# Minibinder design against an Aeromonas extracellular solute-binding protein

Target, the Aeromonas extracellular solute-binding protein (possibly a single domain): MSRYRLSLLVFLALVALPGQGHPLRMVVHDFAPFTFADEAGRAQGALVELVKEACRRRAEGCEILYRPSRRARLMLERGWVDAMFPLGVTPERLVKLNFSAPIASTRYGFYCASDSPLQTLSADTLSGMKVGTFGPSFTQYLLEQVNQEVMARTGVGMTLDVQPNADAKGLAKLVYRRYPLYFSNIHSADYHLRQNKLSGVRQLGGVNLKVEYRIGFAKGRVSPDEVSRFNGLLHQLEKEGVASRIRARWQLSEPDLGAPLTSLGALDLLRDDHS

Starting binder: SEDAIDEFLDALIDIVEKNDDKPENEGQFGMIMKLMDSVDDTSDPEEKLKLISDFLEKMKKNAGPENEEFVEEIQEKYEEISSSSDDDSDDFQD

Predicted complex (target, then binder):
Amino acid sequence: MSRYRLSLLVFLALVALPGQGHPLRMVVHDFAPFTFADEAGRAQGALVELVKEACRRRAEGCEILYRPSRRARLMLERGWVDAMFPLGVTPERLVKLNFSAPIASTRYGFYCASDSPLQTLSADTLSGMKVGTFGPSFTQYLLEQVNQEVMARTGVGMTLDVQPNADAKGLAKLVYRRYPLYFSNIHSADYHLRQNKLSGVRQLGGVNLKVEYRIGFAKGRVSPDEVSRFNGLLHQLEKEGVASRIRARWQLSEPDLGAPLTSLGALDLLRDDHS
Amino acid sequence: SEDAIDEFLDALIDIVEKNDDKPENEGQFGMIMKLMDSVDDTSDPEEKLKLISDFLEKMKKNAGPENEEFVEEIQEKYEEISSSSDDDSDDFQD
């Protein structure tokens, strides 16, 4: 009697070939407007909408989970999920992750009080200044890279005031003048300024740090062939204008689809792209 | 309290990261992942506390000699945070 049930179970196991999928388990974190949680704790945001469209075209689908930033990072590092987005490329990440094609372009910059006399930042104006930022994060990583350049050029670095909360609270501290500068992703900062109706701050020039956001796939869990197939789905969304319409609705920038997988370094962090 | 729950989960992350190179704890890491998923999937603080209580009991029951230090560290952190949470009105007396 049980031989057919045992044989069926063994037969099903043998049919489960390598490369036949389970849904991709993907994690996102608290990084509005790109990714965030709705009232029920479900993943939403601009890049969740975009990736969901690619997932609908995937026979195996995806599961997209929202987790707080530290938990999301731990899940990716421990191999408890297959992928995380959005991610910027770093040398450390390239060791453990394969990256998708770019899904959004973004920029990082400094904010000050509207009545600040500062106009354009340079290594000299940043030297010795107290700067708030969100961390641990890719944002903090970038600010540390800028600080290495400031130290190299002037001999005196910035003092980093790393905030454990998302940009909303960090920007509020800038409004109340707890520090003269706040360093942030410009899309995140602008989103929170609008959502919280905060005024009295402005973005500064002199730092032109452009980043292409991607999906990071765990090398031990997702094969290069699967990453390539997912990139094919993303390419379809770009050709059809679906990705662009989603990004436009969320006021996000178009990615450089041909951008190489080079990590950001200190080079060009304080340079104008056109000067 | 919700703040104490989040503080405990953050402490679990710290403990996992501290012990990342110790393969004898991989089963215990799996239990931690399941706890975090369960807590993150509910909004009721009383249910979150029940999930944590059940987790601590299972962690102690499933520990072998090779996991004792790991499990003890978790239990000590829970007791530390629970004591501080019970004294929220007096947290700044010391």

All structures and binding outcomes here came from computational prediction, and none was measured.

## The binder's helices and the target's arginines

Round 1 introduced F29M/D37E into binder helix 2, where Phe29 lay against target Arg78 and Asp37 formed a salt bridge with target Arg67. The variant ranked lower than the starting design, which remained the reference. Met29 still reached Arg78 and binder Met36 picked up target Leu74, but Glu37 had no stable partner. The lost bridge or the lost aromatic ring could have been responsible.

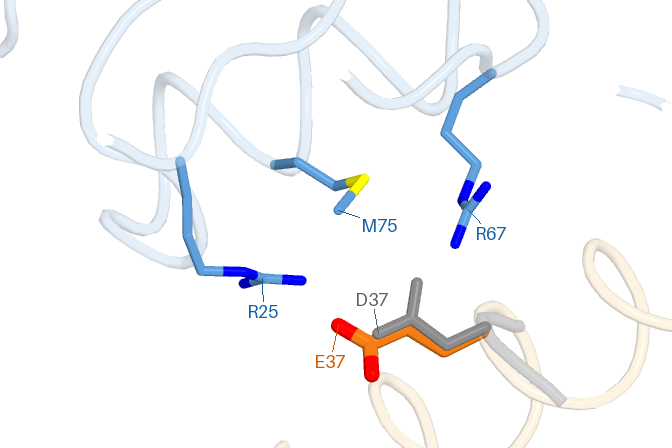
D37E near target Arg25, Arg67 and Met75, with the old side chain in gray, the new one in orange and target residues in blue. Each close-up shows one of several predicted models, with close polar atoms joined by dashes; the text counts only contacts that most of the models share.

Round 2 combined D10N/M33K. Asp10 in helix 1 only grazed target Arg70, while Met33 in helix 2 rested on target Trp80. The modelled interface improved, and this design became the reference. Asn10 brushed target Arg70 and Arg71, Lys33 stayed on Trp80, and binder Met36 gained contact with target Leu74. Lysine's long aliphatic stem can cover an aromatic ring much as methionine does, but neither mutation could be credited alone.

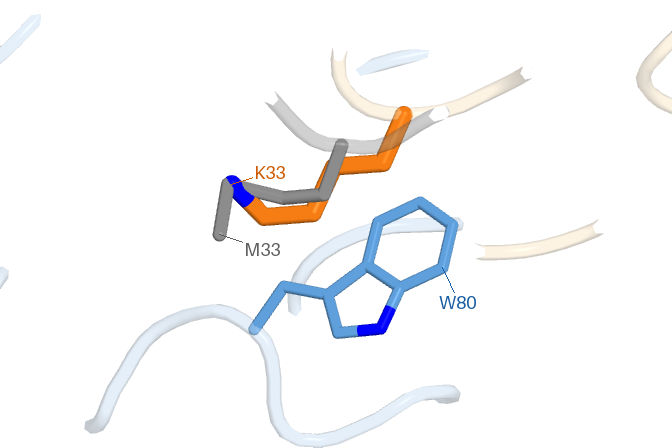
M33K beside target Trp80.

Round 3 tested I13D in helix 1, where the isoleucine sat against target Arg70, Arg71 and Leu74. The design scored far below the reference. No reliable binding pose emerged. Although an acid might seem suited to two arginines, this spot probably needed a nonpolar group against the leucine and the arginines' carbon stems.

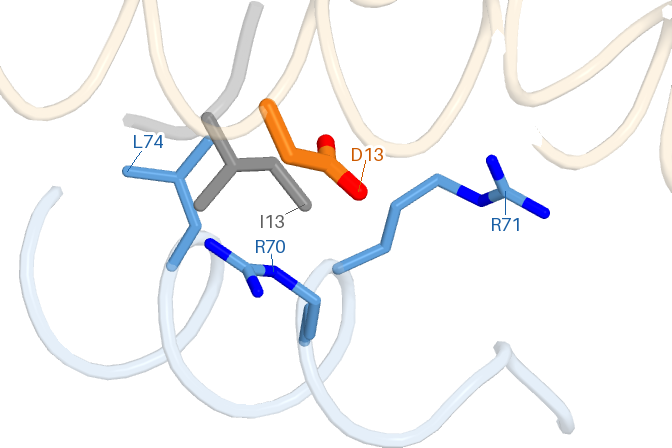
I13D with target Arg70, Arg71 and Leu74.

Round 4 paired I13Y/E17R, replacing the same isoleucine along with Glu17, which bridged to target Arg70 and lay near the like-charged target Glu77. Predicted binding was much worse, and the reference stood. The binder again could not be placed with confidence. Tyrosine may have been too bulky, or the new arginine may have been repelled by the target's arginines.

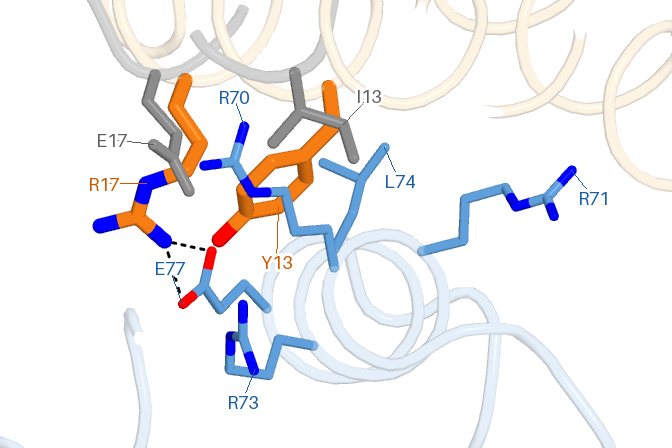
I13Y/E17R with target Arg70, Arg71, Arg73, Leu74 and Glu77.

## The edges of the contact patch

In round 5, the mutations were E26D/F92D. Glu26 in helix 2 paired with target Arg78, whereas Phe92 in the binder's tail had no lasting contact. The modelled interface deteriorated, so both were dropped. Asp26 kept the salt bridge and Asp92 remained unengaged, but binder Asp40 stopped packing against target Arg71. The shorter acid might have shifted the helix, though the tail mutation could not be excluded.

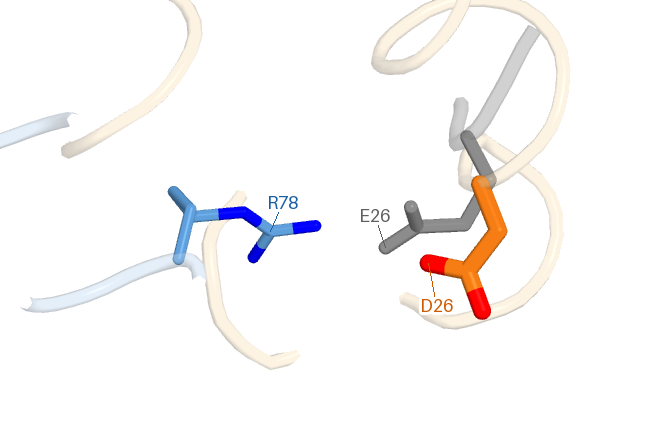
E26D next to target Arg78.

Round 6 made E26Q/D37Y, replacing the acids that bridged to target Arg78 and Arg67, respectively. The pair was predicted to be harmless, scoring about level with the reference, and was not kept. Gln26 lost steady contact. Tyr37 settled against target Arg25, Leu65, Met75 and Trp80, with hydrogen bonds from its own backbone to Arg67 and to the backbone of Trp80. Binder Ile32 also reached Trp80, while binder Met36 touched Met75 and made a backbone hydrogen bond to Arg67. The added contacts may have offset the two missing salt bridges.

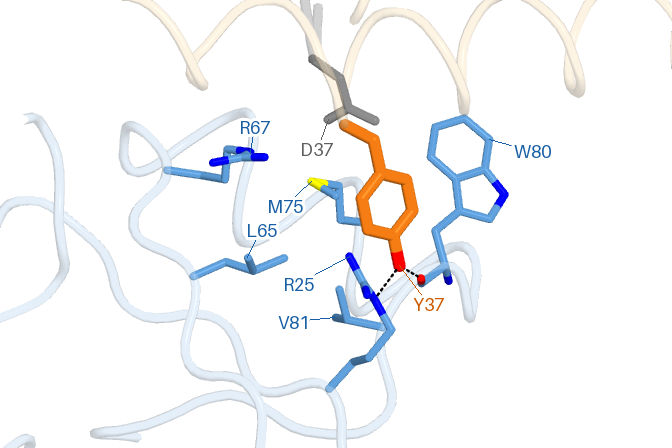
D37Y among target Arg25, Leu65, Arg67, Met75, Trp80 and Val81.

Round 7 examined F29M by itself, removing the ring that lay on target Arg78. It ranked lower and was set aside. Met29 still touched Arg78, so the loss suggested that a flat aromatic face suits this arginine better than a flexible chain, perhaps through a cation–π interaction. This mutation may also have contributed to the result of round 1.

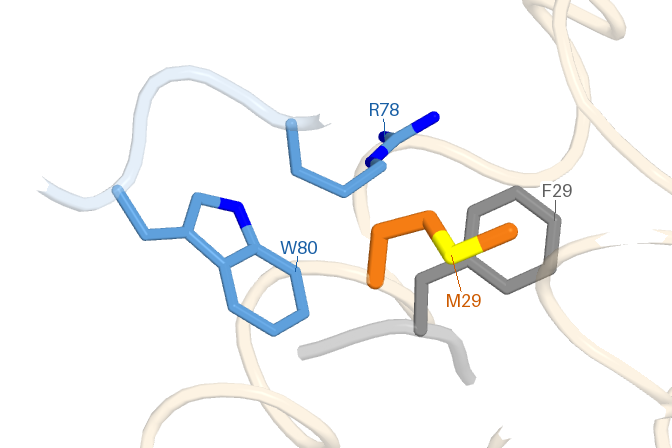
F29M with target Arg78 and Trp80.

## Helix 1 and the binder's termini

Round 8 tried I13V, shortening the side chain that touched target Arg70, Arg71 and Leu74. The variant scored above the reference and replaced it. Val13 retained all three partners. Binder Asn10 now hydrogen-bonded to Arg71 and binder Val16 reached Leu74, although binder Asp40 lost its bridge to target Arg67. Removing one carbon plausibly let helix 1 sit closer while keeping the contact nonpolar.

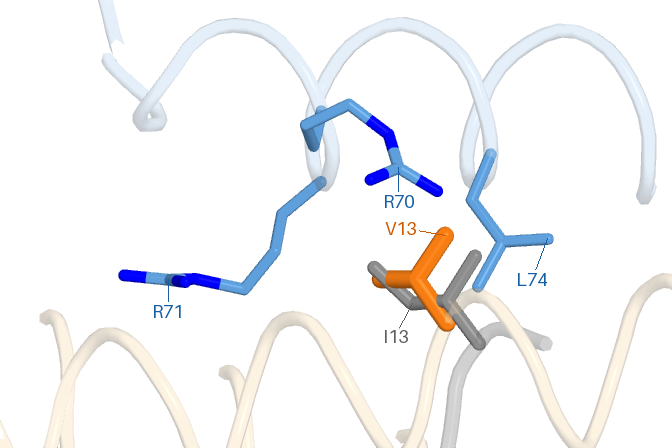
I13V against target Arg70, Arg71 and Leu74.

Round 9 brought D91E/Q93E to the tail, where neither original residue held on to the target. The ranking was essentially unchanged, and the reference was retained. Neither glutamate found a stable partner, consistent with a tail lying outside the interface.

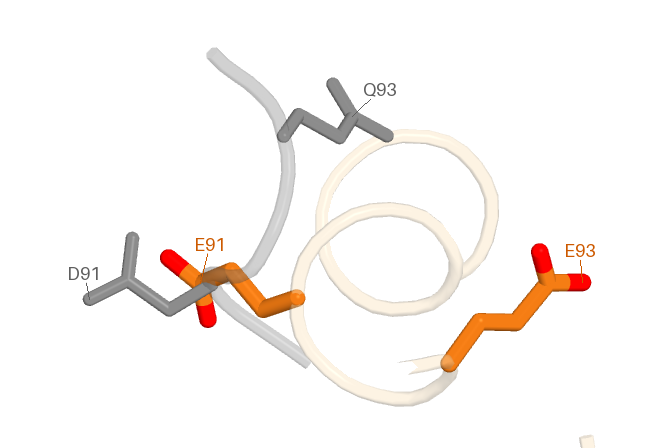
D91E/Q93E, with the old binder overlaid on the new pose and no target residue near enough to draw.

Round 10 reversed two charges in helix 1 with D3K/E17K. Asp3 had no regular contact, while Glu17 bridged to target Arg70 near target Glu77. Predicted binding was about the same, and the pair was not adopted. Lys3 stayed free, and Lys17 only skimmed target Leu74 and Glu77. Relief of the repulsion from Glu77 may have balanced the lost bridge. This tolerance of a positive charge made tyrosine the likelier cause in round 4, without proving it.

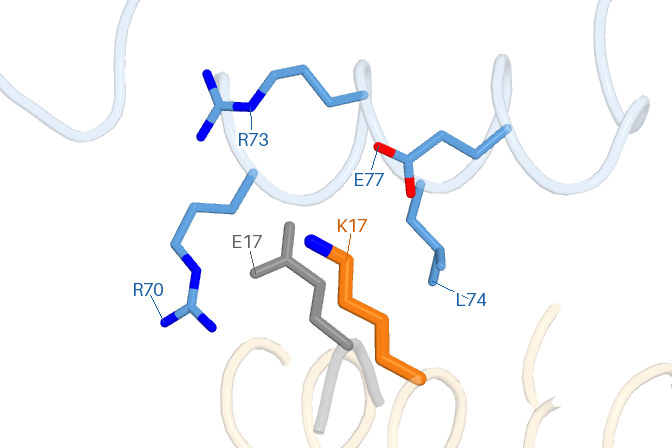
E17K near target Arg70, Arg73, Leu74 and Glu77.

Round 11 substituted V13P at the valine lying on target Arg70, Arg71 and Leu74. The modelled interface deteriorated sharply, and valine stayed. Pro13 touched the same residues and binder Asp40 regained target Arg67, but helix 1 lost the Asp6 bridge and Asn10 hydrogen bond to Arg71, as well as the Glu17 bridge to Arg70. Proline lacks the backbone NH that a helix relies on, and probably distorted the segment carrying these side chains.

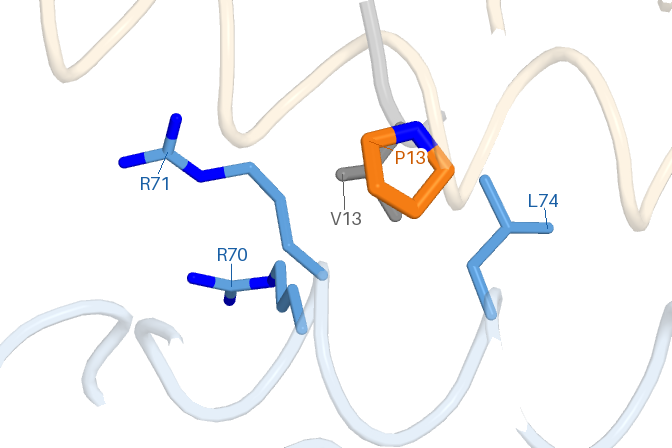
V13P with target Arg70, Arg71 and Leu74.

## The end of helix 2 and the surface beyond it

Round 12 isolated D91E, at a tail aspartate with no consistent target partner. It scored on a par with the reference and was not carried forward. Glu91 made a glancing contact with target Lys169, apparently too slight to matter.

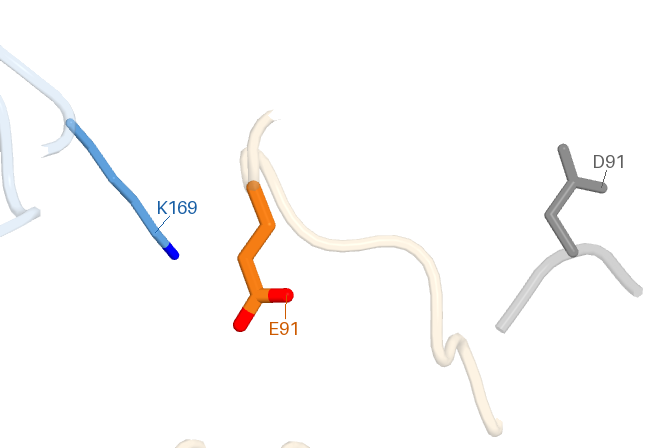
D91E near target Lys169, with the old binder overlaid on the new pose.

Round 13 placed D41Y at the end of helix 2, where the aspartate formed a salt bridge with target Arg67. The mutation was predicted to be very harmful and was discarded. Tyr41 merely grazed target Glu63, Leu65 and Arg67. In helix 1, Asn10 lost its hydrogen bond to target Arg71 and Glu17 its bridge to target Arg70. The Asp41 bridge may therefore have anchored the whole pose, and this tyrosine, unlike the one at position 37, found little packing in exchange.

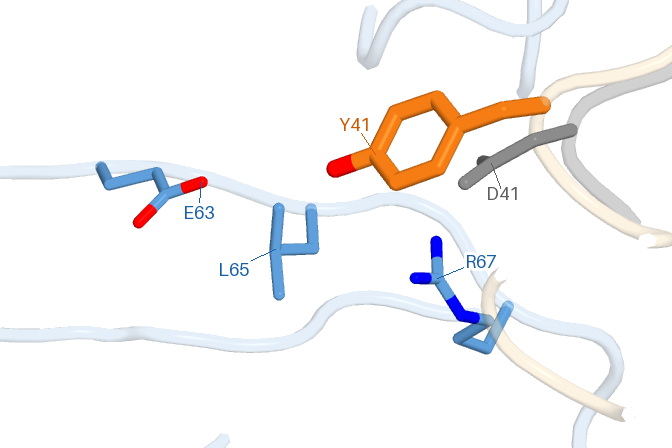
D41Y with target Glu63, Leu65 and Arg67.

Round 14 applied S43T/K58E to the loop after helix 2 and to helix 3, at positions without steady target contact. The design ranked alongside the reference, which was kept. Thr43 and Glu58 were equally uninvolved, which probably explained why even a charge reversal made little difference.

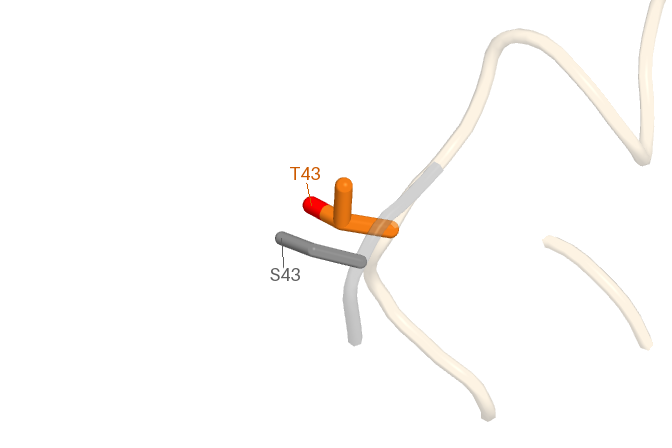
S43T, with no target residue close enough to show.

Round 15 tested Q93E alone, at a tail glutamine that had no stable target contact. Its predicted effect was neutral, leaving the reference in place. Glu93 found no partner either, in agreement with round 9.

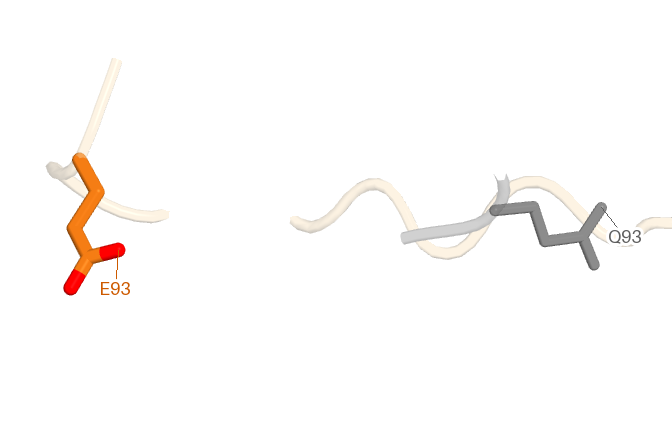
Q93E, with the old binder superimposed on the new pose and no target residue within drawing range.

## What the target wants from a binder

The best design was the reference from round 8, carrying D10N/I13V/M33K. It was predicted to bind far better than the start, with a confidently modelled interface.

Final binder: SEDAIDEFLNALVDIVEKNDDKPENEGQFGMIKKLMDSVDDTSDPEEKLKLISDFLEKMKKNAGPENEEFVEEIQEKYEEISSSSDDDSDDFQD

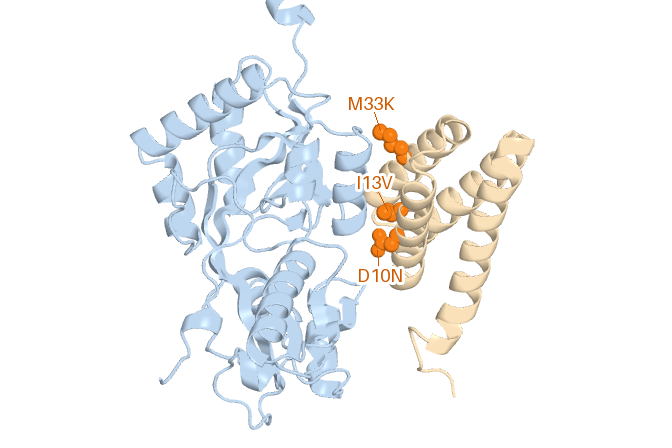
The final complex, with the target in pale blue, the binder in pale orange and side chains that differ from the start as orange spheres.

The predictions favored two binder helices laid across an arginine-rich target patch, with nonpolar residues in the middle and acids around them. Binder position 13 did best with a small, nonpolar side chain, valine, against target Arg70, Arg71 and Leu74, flanked by binder Leu9, Val16 and Met36. Position 29 preferred phenylalanine to methionine on target Arg78, and position 41 strongly preferred aspartate to tyrosine beside target Arg67. Binder Asn10, hydrogen-bonded to Arg71, and Lys33, lying on target Trp80, were favored as a pair.

The binder's other acids completed the rim: Asp6 and Asp40 bridged to Arg71, Asp14 and Glu17 to Arg70, Asp20 and Glu26 to Arg78, and Asp37 to Arg67. The bridges from positions 17, 26 and 37 could be given up in particular combinations, though without predicted gain, and the others in this group went untested.

The predictions argued against aspartate, proline and probably bulky rings at binder position 13, against removing the ring at 29, and against trading the acid at 41 for tyrosine. Mutations confined to positions away from the interface offered no predicted benefit.